Client: The target is a barstar (barnase inhibitor) domain-containing protein from Bacillota, and the binder is a nanobody. It covers a mostly helical surface where acidic side chains sit among aromatic rings, with a little loop at the edge. Here are the starting sequences.
Target: MEERQIVLDFTGCKYITEVHWRIRDTFHFPGFYGENLDALWDMGCDYIGSWKPETTTAIIIRGVYQLPKDIREYFLDKIMGVFYDIENFYKDFKIKVRFKIKD
Starting nanobody: EVQLQESGGGLVQAGGSLRLSCAASGSLPSDARRGWYRQAPGKQREVVAVILTGGNTVYVDSVKGRFTISRDNAKNTVYLQMNSLKPEDTAVYYCNVPKLPPSGPDEWGKGTLVTVSS

Predicted structure:
Amino acid sequence: MEERQIVLDFTGCKYITEVHWRIRDTFHFPGFYGENLDALWDMGCDYIGSWKPETTTAIIIRGVYQLPKDIREYFLDKIMGVFYDIENFYKDFKIKVRFKIKD
Amino acid sequence: EVQLQESGGGLVQAGGSLRLSCAASGSLPSDARRGWYRQAPGKQREVVAVILTGGNTVYVDSVKGRFTISRDNAKNTVYLQMNSLKPEDTAVYYCNVPKLPPSGPDEWGKGTLVTVSS
């Protein structure tokens, strides 16, 4: 059994907009991505919904603890909250996706 | 303000088909995500199918291969084509916009009743 991994790396980000840009670029969101929590949830769900569900996918998150304090706190509270909401959305559809911080 | 209107429910024999419609009015973008939900007597409301903003579709296992969600952006309408209906599909069917919790409580319409007889 093969587990697919996608790396989401925030090393070097200084501003919340750069965090959104790393997510946009890693997940290939369209250019009209609105850089807010509703857009993140919507486009994150759509990105995962485009996958072939033959393996479990882990999204490995790095560079979180090097973020400036306010950005790190916002990320851990709000952005990770959205990522967990995406996981919960897909539980109803039996699609296995997990977000893991590995700093 | 966005208003969603479900229609197309009815009484049908097992093995039959129905097509539900979810017409939207107001400011909802025509390609916005939509979900179909259902609530059988004595049970909690459950998701059935979702069409996502990018057009990808997801279904619960109990309806895969039998139900198809689709979108007509020109009419701002989402459909649920239900084939090979079974008595366990009997429920009130609701249309809504899946939302990021906890952005606010969802408002539910009246729904449309689907009854599948043996």
What holds the two together at the outset?

Consultant: First, a caution: every structure and every outcome we discuss is computed, and none is measured. In the starting model, binder R33 in CDR1 forms a salt bridge with target D38 and D42. In CDR2, L52 lies against C45 and D46, N56 hydrogen-bonds D46, and V50 and V58 meet F89. In CDR3, L100 reaches L37, W41, V82 and D85.

Client: Take the mutant with V to N at position 58 in CDR2 and L to F at position 100 in CDR3. How does it fare?

Consultant: It is a far poorer predicted binder than the starting design, which stays the best design so far. V58 touches target F89 and F93, while L100 sits around W41. The mutant's pose is too uncertain to read new contacts from. One edit brings polarity and the other an aromatic ring, but nothing here shows which matters.

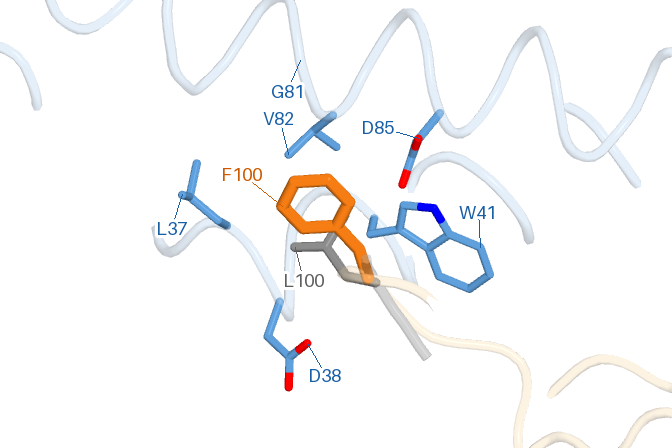
L to F at position 100, with the old side chain in gray, the new one in orange, and target residues including L37, W41, V82 and D85 in blue. Throughout, dashed lines are the polar contacts of just the one model drawn; the text goes by what most predictions agree on, which may be fewer bonds.

Client: What about R to V at 33, V to G at 50, L to F at 52 and P to I at 101?

Consultant: Predicted affinity decreases greatly, and the best design so far is unchanged. The edits touch R33's salt bridge, V50's contact with target F89, L52's with C45 and D46, and P101's with D85. The model gives no dependable replacement contacts. Glycine has no side chain to cover F89, which may contribute, though four edits arrive together.

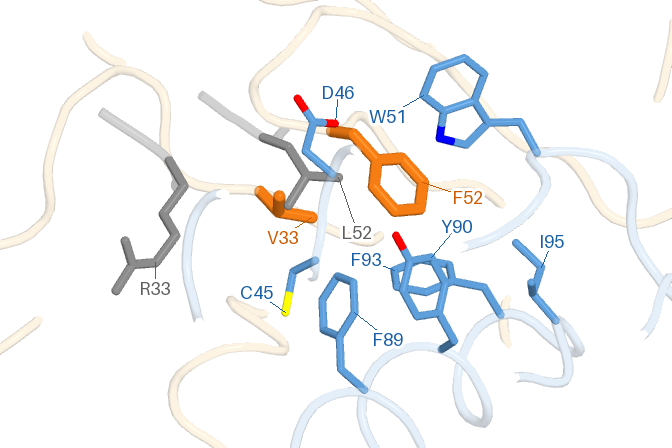
L to F at position 52 and R to V at position 33, shown with target residues including C45, D46, F89 and F93.

Client: And L to H at 52 with L to P at 100?

Consultant: This mutant, too, is a far poorer predicted binder, so neither edit is kept. L52 offers a greasy side chain to target C45 beside D46, and L100 does the same for W41. The new placement cannot be trusted. Histidine's polarity may suit the spot near C45 less well, but the pair is never separated.

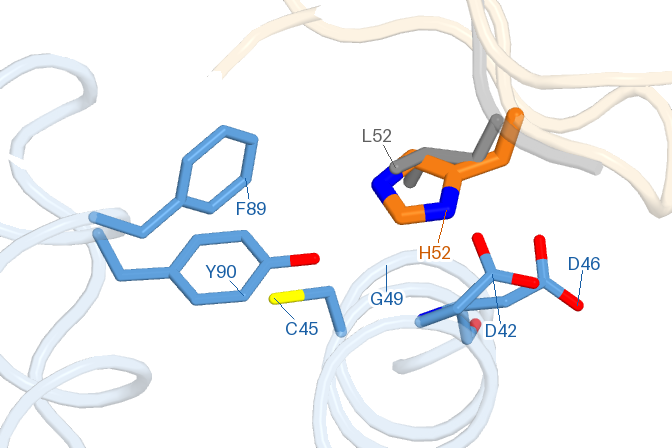
L to H at position 52, laid onto the earlier design's pose, with target residues including C45, D46 and F89.

Client: Now consider R to G at 33, G to Y at 54, G to V at 55 and L to I at 100.

Consultant: It is a poorer predicted binder, though not by the widest margin, and the starting design remains the best so far. Y54 gains a lot: it touches target F32, D42, M43, D46 and Y47, hydrogen-bonds D42, and keeps its backbone hydrogen bond to D46. But the pose shifts. G33 and I100 hold no steady contact, nor does V55, and V50 loses F89. My inference is that the new tyrosine contacts do not repay the nonpolar ones lost elsewhere.

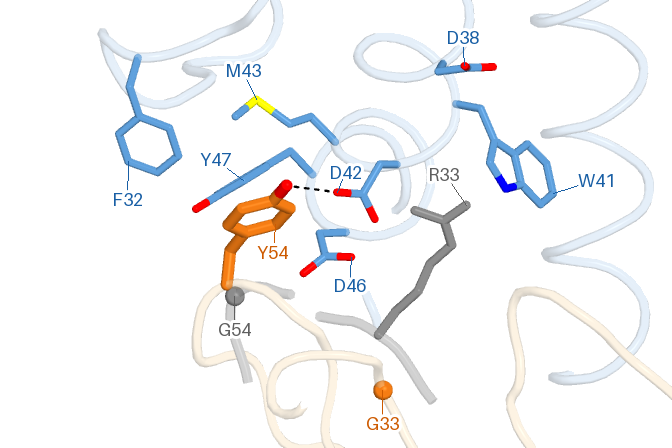
G to Y at position 54 and R to G at position 33, with target residues including F32, D42, M43, D46 and Y47.

Client: How about T to S at 53 in CDR2, with P to E at 98, K to F at 99 and P to V at 101 in CDR3?

Consultant: Predicted affinity falls sharply, and nothing is carried forward. Before the edits, T53 hydrogen-bonds target D42, P98 rests on W41, K99 only grazes W41, and P101 meets D85. Their replacements have no reliable pose. E98 brings negative charge to an already acidic surface, a plausible source of repulsion, but the individual effects are unknown.

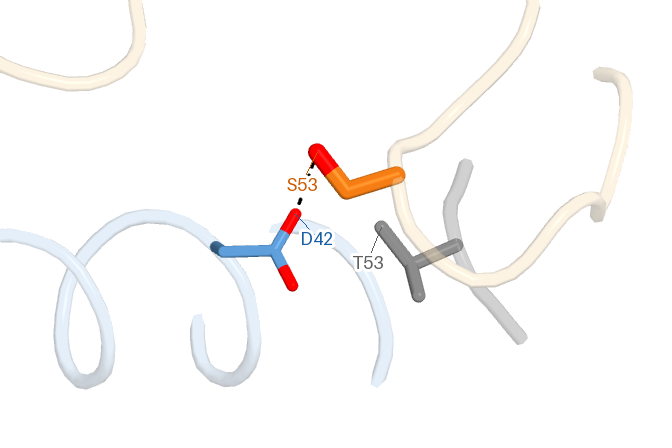
T to S at position 53, with target residue D42.

Client: Does lysine do any good at two places, N to K at 56 and L to K at 100?

Consultant: It is a far poorer predicted binder, and the best design so far stands. N56 hydrogen-bonds target D46 through its side chain and touches G49 and S50; L100 lies against W41 and its neighbors. Where the lysines settle is unclear. Acidic residues nearby might seem to welcome them, yet K100 also puts a charge where a nonpolar side chain met W41, which may be costly.

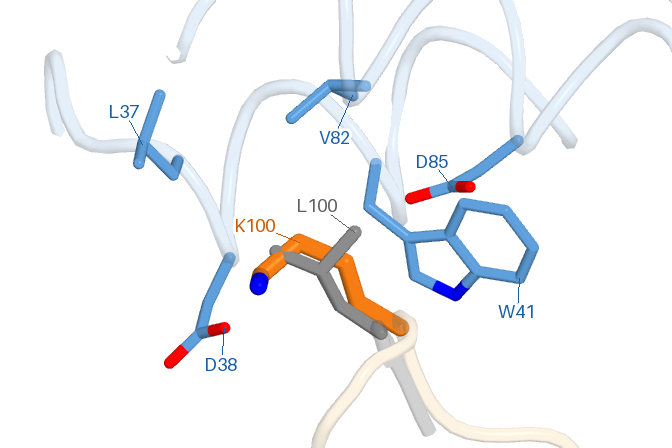
L to K at position 100, with target residues L37, D38, W41, V82 and D85.

Client: Then V to M at 50 and P to Y at 98?

Consultant: Predicted affinity decreases by a wide margin, so both edits are dropped. V50 sits on target F89 and P98 on W41. Both newcomers are larger, and crowding is a reasonable guess, but the model's pose is too unsure to confirm it.

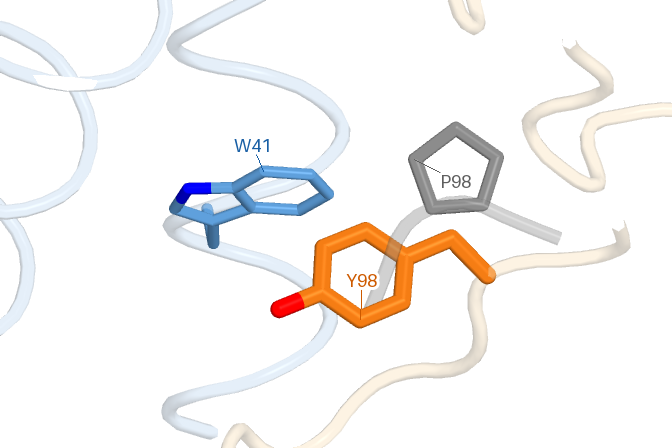
P to Y at position 98, laid onto the earlier design's pose, with target residue W41.

Client: What of R to K at 33, L to Q at 52, V to F at 58 and L to F at 100?

Consultant: It ranks as a far poorer predicted binder, and the starting design is still the best so far. K33 keeps the positive charge facing target D38 and D42, so loss of charge is not the explanation. Q52 puts a polar group where leucine met C45, a possible weakness. With no trustworthy pose and four edits, the cause stays open.

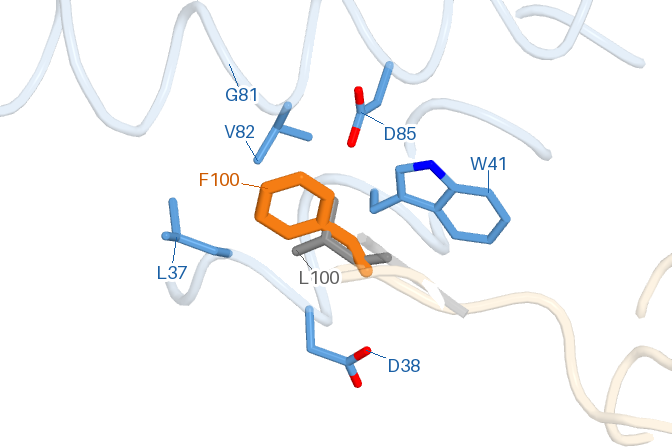
L to F at position 100, with target residues including L37, D38, W41, V82 and D85.

Client: Now R to M at 33, V to N at 58, L to F at 100 and P to K at 101.

Consultant: This one is a better predicted binder than the starting design and becomes the best design so far, with all four edits carried forward. M33 gives up the salt bridge with target D38 and D42 but rests on W41 and C45. N58 keeps F93 and loses F89. F100 covers L37, D38, W41, V82 and D85, while K101 only skims D85. Elsewhere, P98 gains a backbone hydrogen bond to W41 and contact with F89, though N56 loses its hydrogen bonds to D46. Nonpolar methionine may suit W41 and C45, but the gain belongs to the set.

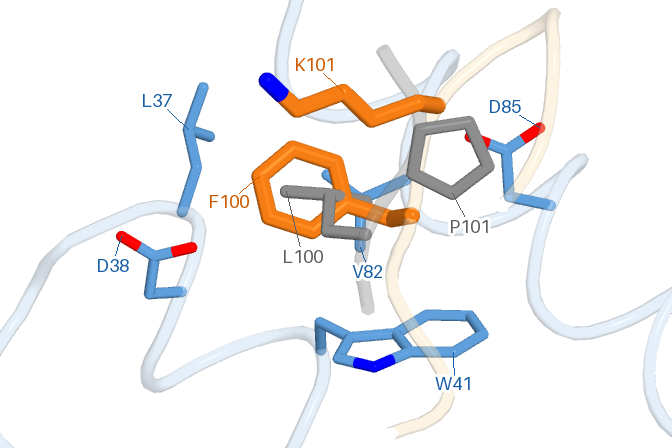
L to F at position 100 and P to K at position 101, with target residues L37, D38, W41, V82 and D85.

Client: On that new background, what do L to A at 52 and F to P at 100 do?

Consultant: Predicted affinity increases again, and both edits join the best design so far. A52 touches only target D46, where leucine also reached G49. P100 keeps W41 and D85 but gives up L37, D38 and V82. Meanwhile N56 recovers its side-chain hydrogen bonds to D46, and M33 exchanges W41 for F89. Smaller side chains may let the neighbors settle better, even with less contact of their own.

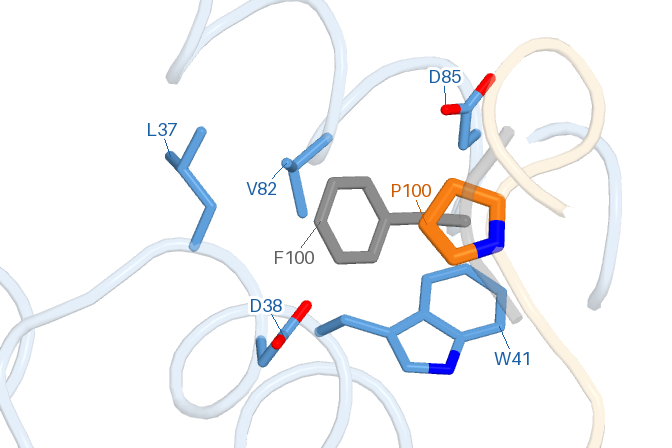
F to P at position 100, with target residues L37, D38, W41, V82 and D85.

Client: Next, M to P at 33, A to L at 52, P to V at 98 and P to G at 102?

Consultant: The mutant is a far poorer predicted binder, and the best design so far is kept. P33 loses target C45 and F89 and touches D42 instead. L52 regains C45 alongside D46. V98 keeps the backbone hydrogen bond to W41 and the contact with F89, and adds contact with W41 itself, while G102 has no lasting contact. Losing methionine's nonpolar contacts is the likeliest weakness, though not an isolated one.

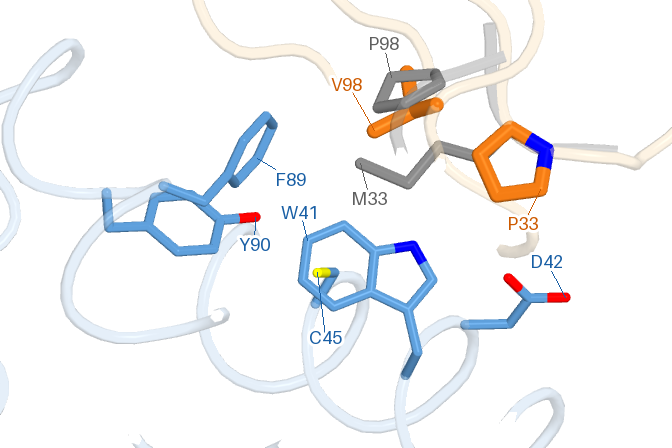
M to P at position 33 and P to V at position 98, with target residues including W41, D42, C45 and F89.

Client: And N to T at 56 with Y to L at 59, both in CDR2?

Consultant: It is a better predicted binder, so it replaces the best design so far and carries both edits forward. T56 keeps the side-chain hydrogen bonds to target D46 and its backbone, adds one from its own backbone to D46, and touches G49 as well as S50. L59 merely brushes F93, as tyrosine did. The added hydrogen bond is a reasonable explanation, but the edits are not tested apart.

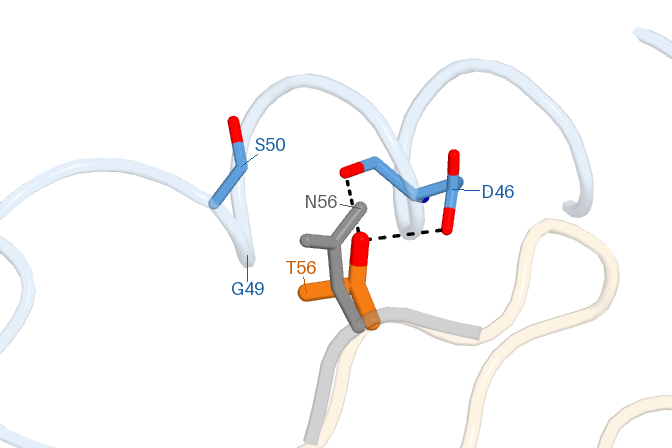
N to T at position 56, with target residues D46, G49 and S50.

Client: Suppose two positions revert: T to N at 56 and N to V at 58.

Consultant: Predicted affinity drops steeply, and the reversions are rejected. N56 now touches only target W51, losing every hydrogen bond T56 made to D46. V58 keeps F93 and adds W51, but loses N58's side-chain hydrogen bond to the backbone of G49. A backbone hydrogen bond from T53 to D46 appears. It probably does not make up for the polar contacts lost.

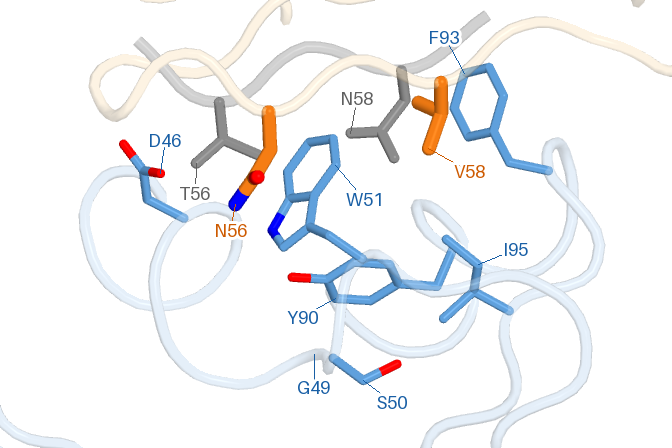
N to V at position 58 and T to N at position 56, with target residues including D46, G49, W51 and F93.

Client: What about V to G at 50, T to K at 56, N to L at 58 and P to S at 100?

Consultant: That is a far poorer predicted binder, and the best design so far does not change. These positions supply V50's contact with target F89 and F93, T56's hydrogen bonds to D46, N58's to G49, and P100's contact with W41 and D85. No dependable pose replaces them. Glycine at 50 again takes away nonpolar cover, one likely factor among four.

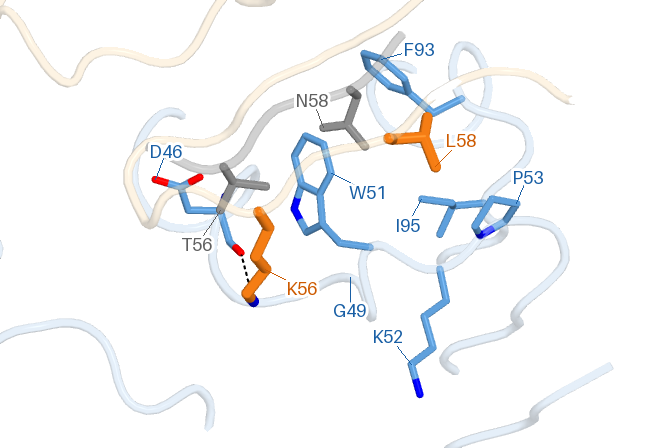
N to L at position 58 and T to K at position 56, with target residues including D46, G49, W51 and F93.

Client: Does a larger, charged residue help, as in V to R at 50 with G to Q at 55?

Consultant: No, predicted affinity decreases greatly, and valine stays. R50 still touches target F89 and F93, and it adds contact and a hydrogen bond with Y90. Q55 remains at the margin of D46, as glycine was. The contacts alone do not explain the drop; placing a charge among aromatic rings may be the cost.

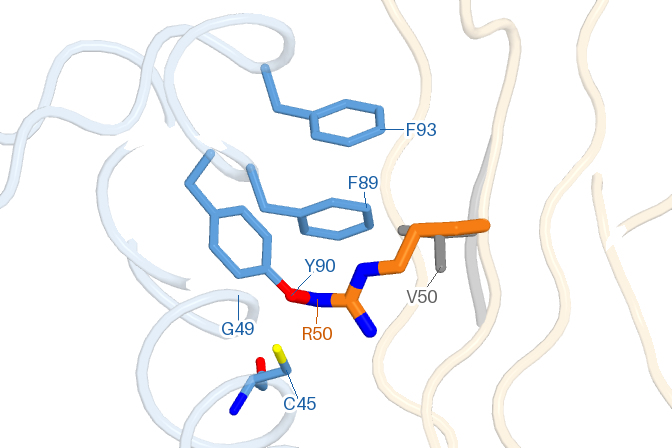
V to R at position 50, with target residues including F89, Y90 and F93.

Client: And N to F at 58 with K to H at 99?

Consultant: The result is a far poorer predicted binder, and neither edit is adopted. N58 hydrogen-bonds the backbone of target G49 and touches F93; K99 only grazes W41. Phenylalanine's side chain cannot make that hydrogen bond, a plausible reason, but the mutant's pose is unreliable.

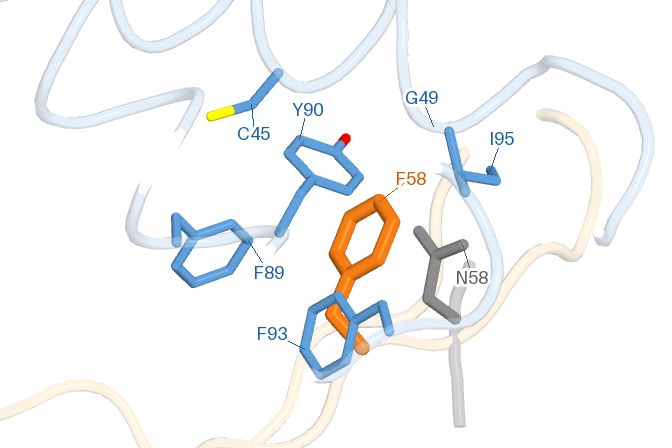
N to F at position 58, with target residues including G49, F89 and F93.

Client: Which design comes out ahead overall?

Consultant: The one that gains T56 and L59. It is a far better predicted binder than the starting design, and its modelled interface is confident.
Final nanobody: EVQLQESGGGLVQAGGSLRLSCAASGSLPSDAMRGWYRQAPGKQREVVAVIATGGTTNLVDSVKGRFTISRDNAKNTVYLQMNSLKPEDTAVYYCNVPKPKPSGPDEWGKGTLVTVSS

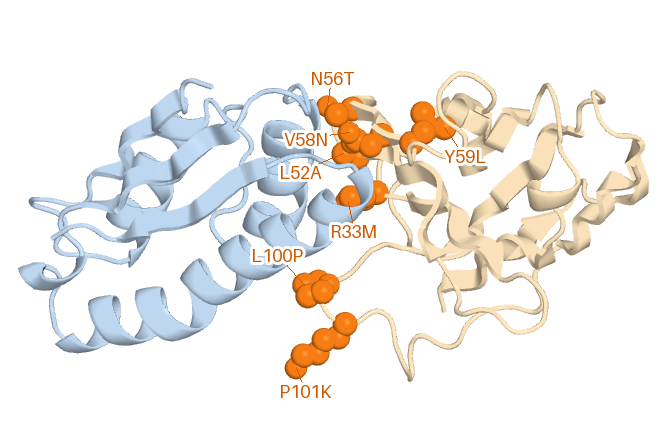
The whole final complex, with the target in pale blue, the binder in pale orange, and the side chains that differ from the start as orange spheres.

Client: So what does this target want from a binder?

Consultant: The predictions favor a compact nonpolar core with a few well-placed hydrogen bonds. V50 should stay a modest nonpolar residue against target F89 and F93; glycine, methionine and arginine there all appear in poorer mutants. Position 33 favors methionine, near W41, C45 and F89. Position 52 favors small alanine, while histidine, glutamine and phenylalanine fare badly in their combinations.

Position 56 favors threonine, which hydrogen-bonds D46, and lysine fails there twice. Position 58 favors asparagine, bonded to the backbone of G49, over valine, leucine or phenylalanine in this background. In CDR3, P98 offers a backbone hydrogen bond to W41, and P100 a small nonpolar contact with W41 and D85. Lysine or serine at 100 appears only in poorer mutants, but so do some nonpolar choices, so context counts. V47 and V60 also touch F93, though neither is tested.

Avoid adding negative charge near the acidic patch, and do not take extra contacts as proof of gain: Y54 and R50 both add some in poorer predicted binders. Since every mutant combines edits, these remain preferences, not settled single-residue effects.